The binder covered a largely hydrophobic surface on a thioredoxin domain-containing protein from Bacillaceae, formed by two helices and an adjoining loop. The binder itself was a helical miniprotein of 80 residues. All structures and binding effects described here were predicted by computation, and none was measured.

Target sequence: MKEISQDEIFLILNKNHTGLIYLYTPLCGTCQTASKILSVLEELLHVPIAQANLNYAPDLAINLSIESVPCLLIVIDGQIIEKLYAFHSVPYLYEKLNQWFDTKKVR

Starting binder sequence: MSAEEIRRRLEALAAKGRFDVESPEVKELIRAMVRWAFETGDNEKYEELVELVRRHAGDDEEFKDVLLEIELEVLEEMAQ

Modelled complex:
Amino acid sequence: MKEISQDEIFLILNKNHTGLIYLYTPLCGTCQTASKILSVLEELLHVPIAQANLNYAPDLAINLSIESVPCLLIVIDGQIIEKLYAFHSVPYLYEKLNQWFDTKKVR
Amino acid sequence: MSAEEIRRRLEALAAKGRFDVESPEVKELIRAMVRWAFETGDNEKYEELVELVRRHAGDDEEFKDVLLEIELEVLEEMAQ
Repeated sequence: MKEISQDEIFLILNKNHTGLIYLYTPLCGTCQTASKILSVLEELLHVPIAQANLNYAPDLAINLSIESVPCLLIVIDGQIIEKLYAFHSVPYLYEKLNQWFDTKKVR
Repeated sequence: MSAEEIRRRLEALAAKGRFDVESPEVKELIRAMVRWAFETGDNEKYEELVELVRRHAGDDEEFKDVLLEIELEVLEEMAQ
């Protein structure tokens, strides 16, 4: 997953871009597991996932009402249509991402 | 394997006592459950099946690790 800055995230929103943004912190105990799951999903679905360390994005948590990490932002046309905090099920994450980014199975 | 058959087999094992999530028999049922979830997208029923296993697993951390490993293995198989 590509590391991006707070400014790059606001650019995605302001320019009406579409993308997936994973938010983490180094002190987050469950973020390593979330990162592993998302890396496999990025490869399988061929949908790039950007990542950002929330410790270096203080305005992001306030302006976007980020409640906790790990958090996956689903952005469509510059709008955050979903903030996912639950990384408890890989089939759930797969279905959510496939719903918005229907890439068909790799077969 | 259908969700009904998976549930029936899980309930039969639960009637014998706690699950050993390291056993090949339990892992094969978990794998069938995970494949079914990816194939159908019925995550509500998947969560019910996961909770059935969790209630009978002796160690929540062991179960979480085994479940995640199997979920990732099945997902990676889908990519091949």

One target helix presented Lys36, Ile37, Val40, Leu41 and Leu44, which lay against the binder's fourth helix. The other presented Val90, Pro91, Tyr92 and Tyr94, just beyond a loop containing His88, and met the binder's second, third and fourth helices. Each design was made from, and compared with, the best sequence so far, called the baseline.

## Design 1: D60H and L68I

Once the D60H and L68I variant was considered, binding was expected to increase relative to the starting design. Binder position 60 lay in a loop and made no steady target contact as either residue. Ile68, in the fourth helix, packed against the target's Ile37 as leucine had. Elsewhere, binder Glu69 gained a salt bridge to target Lys36, and binder Glu71 reached target Ser89. The branched isoleucine may have seated the helix better, although neither mutation was tested alone. Both were carried forward.

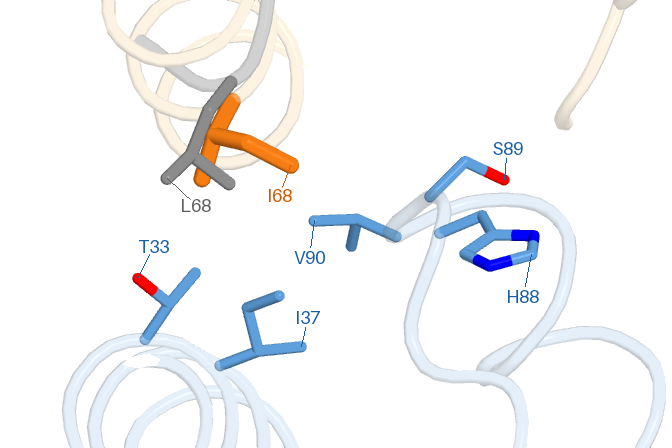
L68I near target Thr33, Ile37 and Val90, with the old side chain in gray, the new one in orange and target residues in blue. These views use one predicted model apiece and draw its polar contacts as dashes; the description keeps to bonds found in a majority of the models.

## Design 2: G41A and E76T

Once G41A and E76T were introduced, the predicted interaction weakened. In a binder loop, Ala41 packed on the target's Glu95, which glycine had only grazed. In the fourth helix, however, the shorter Thr76 gave up glutamate's contact with target Leu44 and merely brushed Val40. The hydrogen bond from binder Asn43 to the target's Tyr92 backbone also disappeared, as did the salt bridge to Lys36. These losses probably outweighed the added packing, and the baseline was kept.

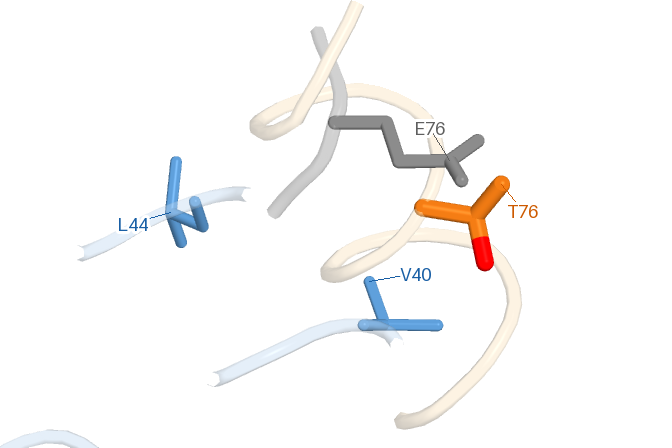
E76T beside Val40 and Leu44 of the target.

## Design 3: L72R

With L72R, the modelled interface was likely better than that of the baseline. Leucine at this fourth-helix position had packed on the target's Lys36, Val40 and Val90, whereas arginine retained only Val40. Around it, binder Lys64 gained packing on target Thr33, binder Glu47 packed on target His88, and binder Asp65 replaced Glu69 as the partner of target Lys36. Arginine can lay its hydrocarbon stem on a nonpolar surface while keeping its charge in water, which may have suited this site. This design became the baseline.

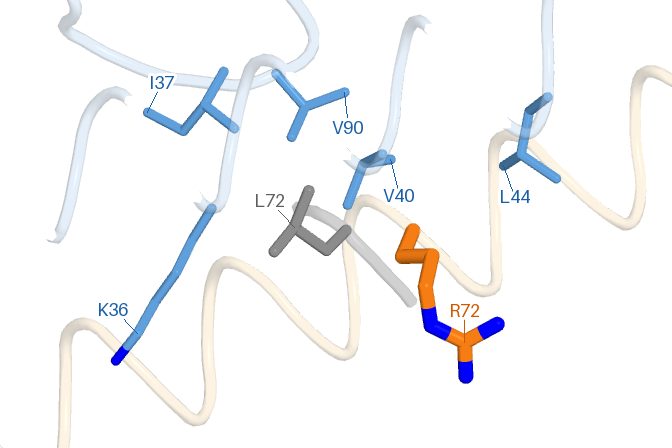
L72R among the target's Lys36, Ile37, Val40, Leu44 and Val90.

## Design 4: Y46M and L75Y

The variant carrying Y46M and L75Y was expected to bind far more weakly than the baseline. Binder Tyr46, in the third helix, had rested on the target's Pro91, and Leu75, in the fourth, on its Leu44 and Tyr94. The variant could not be placed reliably on the target. Losing an aromatic face against proline or crowding the leucine's site could each have been responsible. Neither mutation was retained.

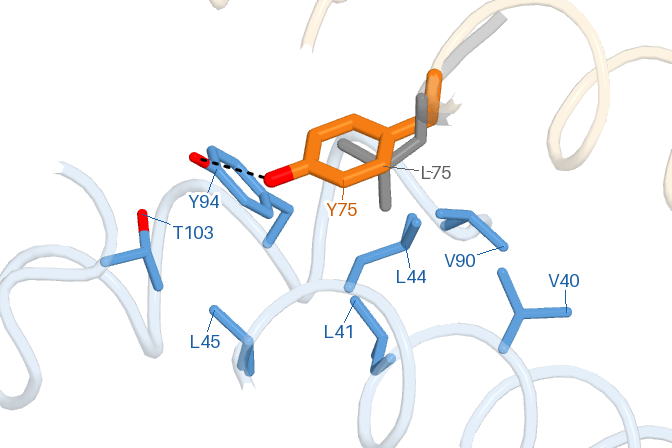
L75Y near target Val40, Leu44, Val90 and Tyr94.

## Design 5: E71G and A79T

Introducing E71G and A79T greatly weakened the predicted interaction. Glu71, in the binder's fourth helix, had hydrogen-bonded to the target's Val90 backbone and packed on Val90 and Pro91. Glycine left only a glancing contact with Val90, and the binder also lost its bonds to the backbones of target Tyr92 and His88. Thr79, near the helix end, added packing on target Leu44, evidently too little to compensate. The baseline stood.

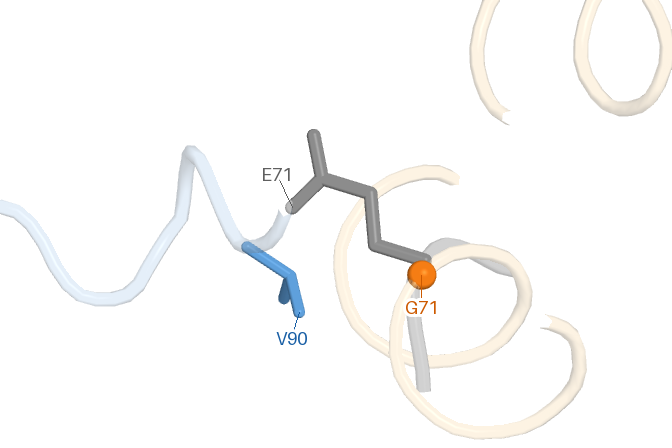
E71G beside target Val90, with the old binder laid onto the new pose.

## Design 6: E71R and Q80N

For E71R with Q80N, the computed interface was much poorer than the baseline's, and the pair was discarded. No dependable binding arrangement emerged. The binder's terminal Gln80 had made no steady target contact, so position 71 was the likelier cause. A carboxylate can accept a hydrogen bond from a backbone NH, whereas arginine's side chain is a donor and presumably could not serve the target's Val90 in that way.

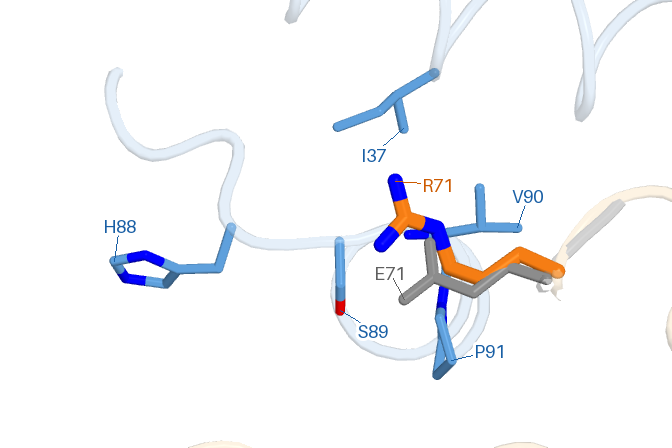
E71R near target His88, Ser89, Val90 and Pro91, with the variant laid onto the earlier design's pose.

## Design 7: F38Y and L75K

Once F38Y and L75K were combined, binding was expected to fall sharply. Phe38, in the binder's second helix, had packed on the target's Val90, Pro91 and Tyr94, and binder Leu75 shared the contact with Tyr94. The mutations brought a hydroxyl and a charge into this nonpolar cluster, where shedding water would probably be costly. The position of the bound variant was uncertain, and the two effects could not be separated. Both mutations were dropped.

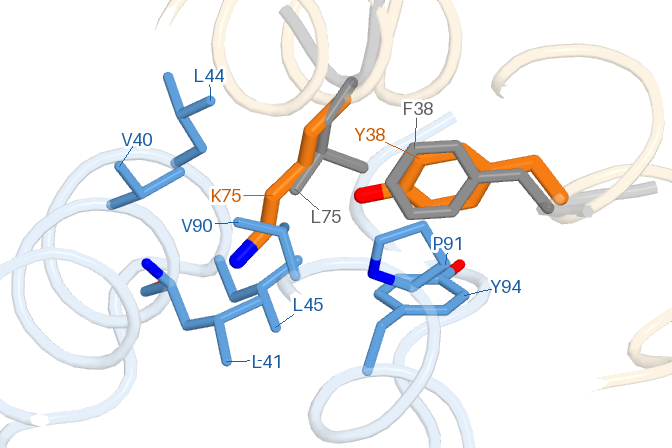
L75K and F38Y around target Leu44, Val90, Pro91 and Tyr94, with the variant laid onto the earlier design's pose.

## Design 8: E71F

With E71F alone, the predicted interaction became much weaker. The ring packed on the target's Leu44, Val90 and Pro91, but could not make glutamate's backbone hydrogen bond. The binder shifted: its Phe38 left target Val90 and reached Glu95, while its Asn43 left target Tyr92 for His88 and Ser89. This single mutation suggested that extra hydrophobic bulk could not replace a polar group holding the binder in register. Glu71 was kept.

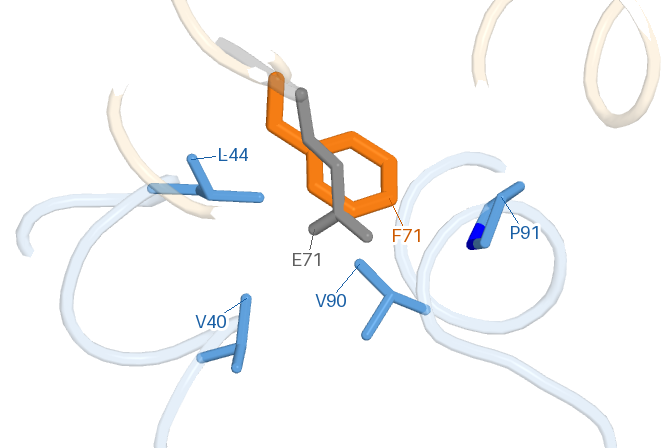
E71F against target Val40, Leu44, Val90 and Pro91, with the old binder laid onto the new pose.

## Design 9: A37R

The modelled interface for A37R was far worse than that of the baseline. Ala37, in the binder's second helix, had sat against the target's Pro91. Arginine kept that contact and added a salt bridge to target Glu95, but the binder moved. Its Phe38 lost target Tyr94, its Tyr46 lost Pro91, and its Asn43 lost the bond to the Tyr92 backbone. The site apparently needed a small side chain, and alanine remained.

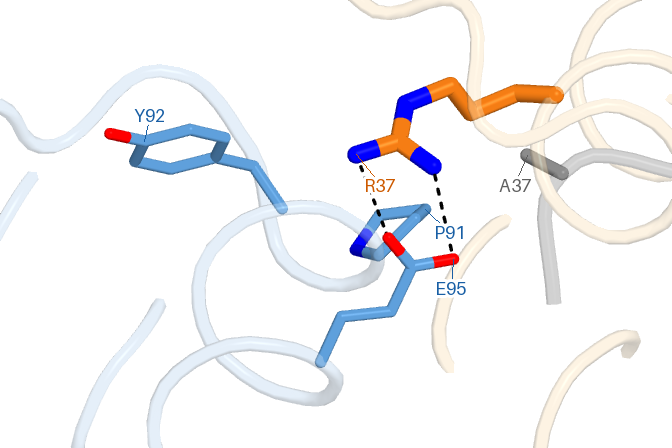
A37R beside the target's Pro91, Tyr92 and Glu95.

## Design 10: Y46M and E71V

For the Y46M and E71V variant, binding was expected to decrease greatly. Both original binder residues had packed on the target's Pro91. Methionine lacked tyrosine's flat ring, and valine lacked glutamate's reach and its ability to hydrogen-bond to target Val90. With no trustworthy model of the complex, either loss remained a possible cause. The baseline was unchanged.

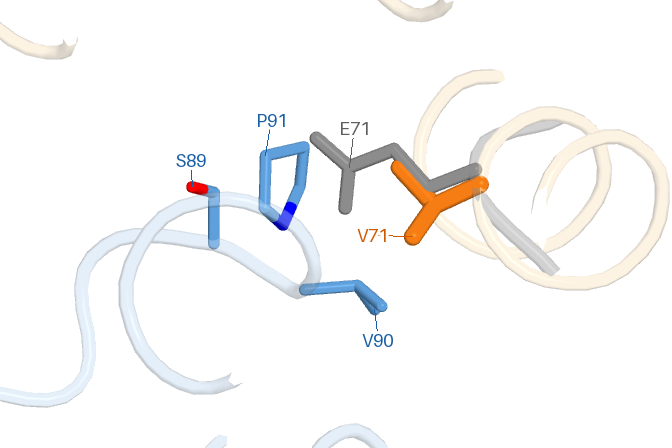
E71V near target Ser89, Val90 and Pro91, with the variant laid onto the earlier design's pose.

## Design 11: N43I and E47Y

Once N43I and E47Y were introduced into the third helix, the predicted interaction weakened. Ile43 packed on the target's Pro91, Tyr92 and Glu95, but gave up asparagine's hydrogen bond to the Tyr92 backbone. Tyr47 kept glutamate's contact with target His88 and added Tyr92, while binder Lys64 lost target Thr33. Broader packing seemed not to repay the missing hydrogen bond, and the pair was set aside.

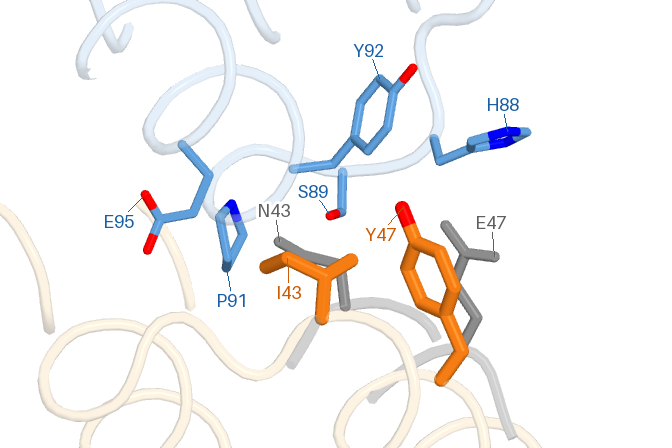
N43I and E47Y facing target His88, Pro91, Tyr92 and Glu95.

## Design 12: E71M and L75Y

With E71M and L75Y, the computed interface was considerably poorer than the baseline's. These binder positions lay one helical turn apart, and the variant had no well-defined placement. Methionine approximated glutamate's length but offered no comparable partner for the target's Val90 backbone. Tyrosine may also have been too large for leucine's place against target Leu44 and Tyr94. Neither mutation was carried forward.

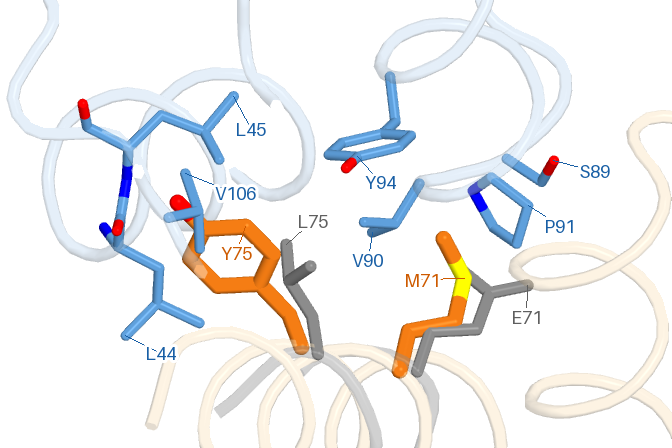
L75Y and E71M near target Leu44, Val90, Pro91 and Tyr94, with the variant laid onto the earlier design's pose.

## Design 13: N43L and E47Y

The N43L and E47Y variant was expected to bind far less well than the baseline, which was retained. Leucine, like isoleucine, could not reproduce the side-chain hydrogen bond from binder Asn43 to target Tyr92. This design differed from Design 11 only at position 43, so side-chain shape probably accounted for the larger predicted loss. No reliable complex was obtained to show how.

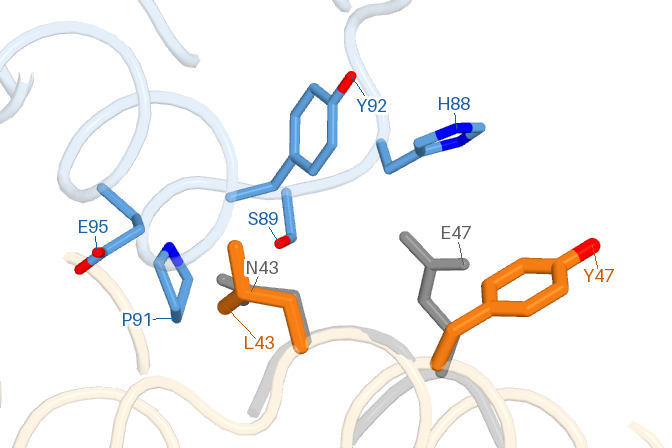
N43L and E47Y near target His88, Pro91 and Tyr92, with the variant laid onto the earlier design's pose.

## Design 14: E71D and Q80F

Introducing E71D and Q80F weakened the predicted interaction severely. Asp71 preserved the negative charge and still packed on the target's Val90, but lost both the backbone hydrogen bond and the contact with Pro91. Binder Lys64 also let go of target Thr33 and His88, while the terminal Phe80 only skimmed target Leu44 and His46. A carboxylate one carbon shorter apparently could not reach its partner. Both mutations were discarded.

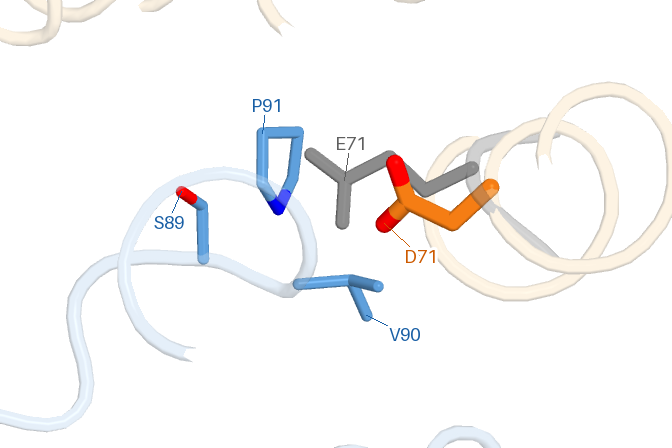
E71D beside the target's Ser89, Val90 and Pro91.

## Design 15: L49W and E76K

For L49W with E76K, the modelled interface was likely better than that of the baseline. Binder position 49, in the third helix, made no steady target contact before or after. Lys76 packed on the target's Leu44 as glutamate had, and binder Asn43 gained a contact with target Pro91. A positive charge near the target's Glu43 may have helped, but the contacts did not clearly explain the gain or assign it to either mutation. Both entered the baseline.

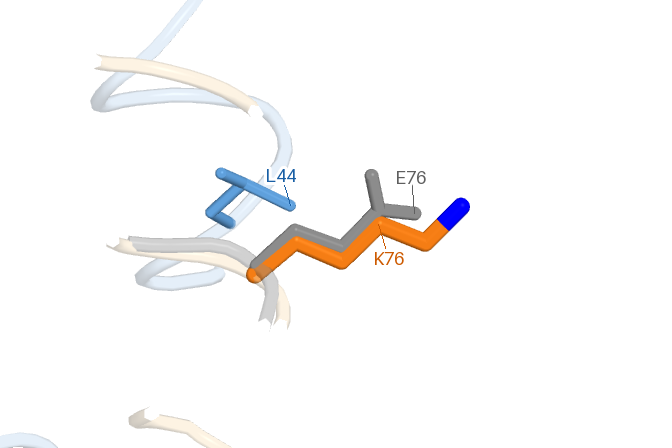
E76K against Leu44 of the target.

## Design 16: R72K

Once the R72K variant was considered, binding was expected to stay about level with the baseline. In that baseline, binder Arg72 packed on the target's Val40 and formed a salt bridge with its Glu43. Lysine did both as well, suggesting that a long stem with a positive tip was sufficient. Arginine was retained.

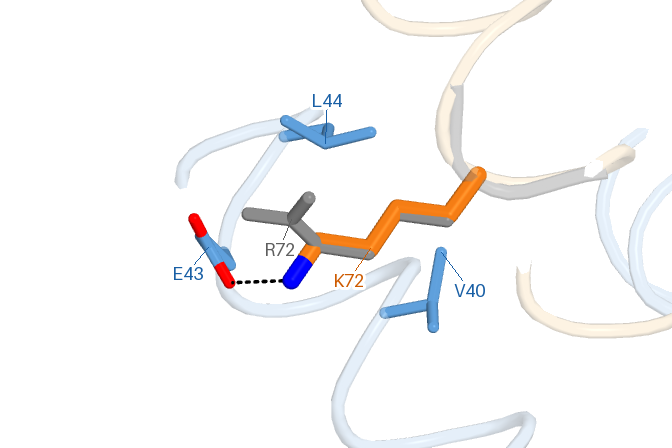
R72K beside the target's Val40, Glu43 and Leu44.

## Design 17: Y46I and E71Q

With Y46I and E71Q in place, the predicted interaction was far weaker, and the binder's placement was doubtful. Isoleucine removed the ring that had covered the target's Pro91. Glutamine matched glutamate's length, but its neutral amide would probably accept a hydrogen bond from target Val90 less strongly. Either change could have contributed, and the baseline stood.

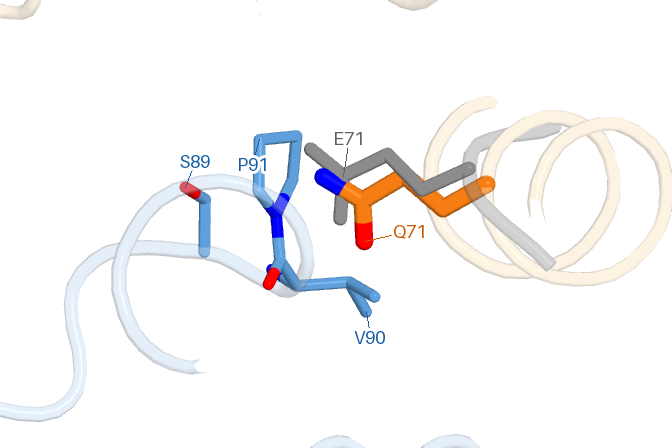
E71Q near target Ser89, Val90 and Pro91, with the variant laid onto the earlier design's pose.

## What the target favored

The best design overall was Design 15, which carried L49W, D60H, L68I, L72R and E76K. It was predicted to bind far better than the starting design, and its interface was modelled with confidence.

Final binder sequence: MSAEEIRRRLEALAAKGRFDVESPEVKELIRAMVRWAFETGDNEKYEEWVELVRRHAGDHEEFKDVLIEIEREVLKEMAQ

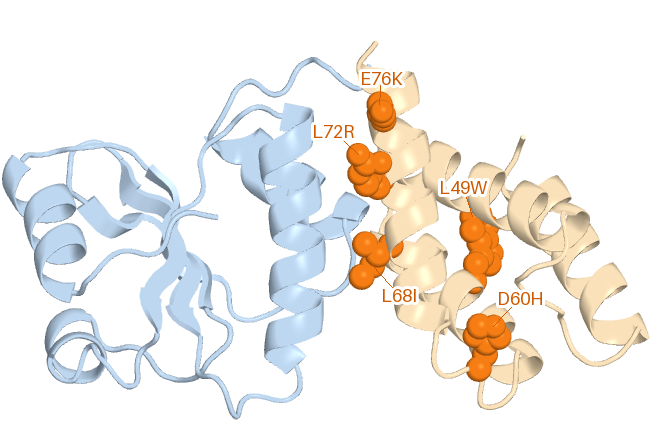
The final complex, with the target in pale blue, the binder in pale orange and side chains that differ from the start as orange spheres.

The predictions favored a close nonpolar fit around the target's Val90, Pro91 and Tyr94. The binder supplied a small Ala37, aromatic Phe38 and Tyr46, and an aliphatic Leu75 that also reached target Leu44, although the last three were changed only in pairs. Two binder side chains tied this patch to the target's backbone, Glu71 at Val90 and Asn43 at Tyr92. Every design that replaced either fared worse in the models.

Along the other target helix, the predictions favored binder Ile68 against Ile37 and long, positively charged side chains nearby. Arginine or lysine at binder position 72 covered target Val40 and paired with Glu43, while binder Lys76 lay on target Leu44. Binder Asp65 and Lys64 added polar links to target Lys36 and the His88 backbone.

The changes to avoid, according to these predictions, were a bulky residue at binder position 37, polar or larger groups in the nonpolar cluster, and any exchange of the Glu71 or Asn43 hydrogen bond for more packing.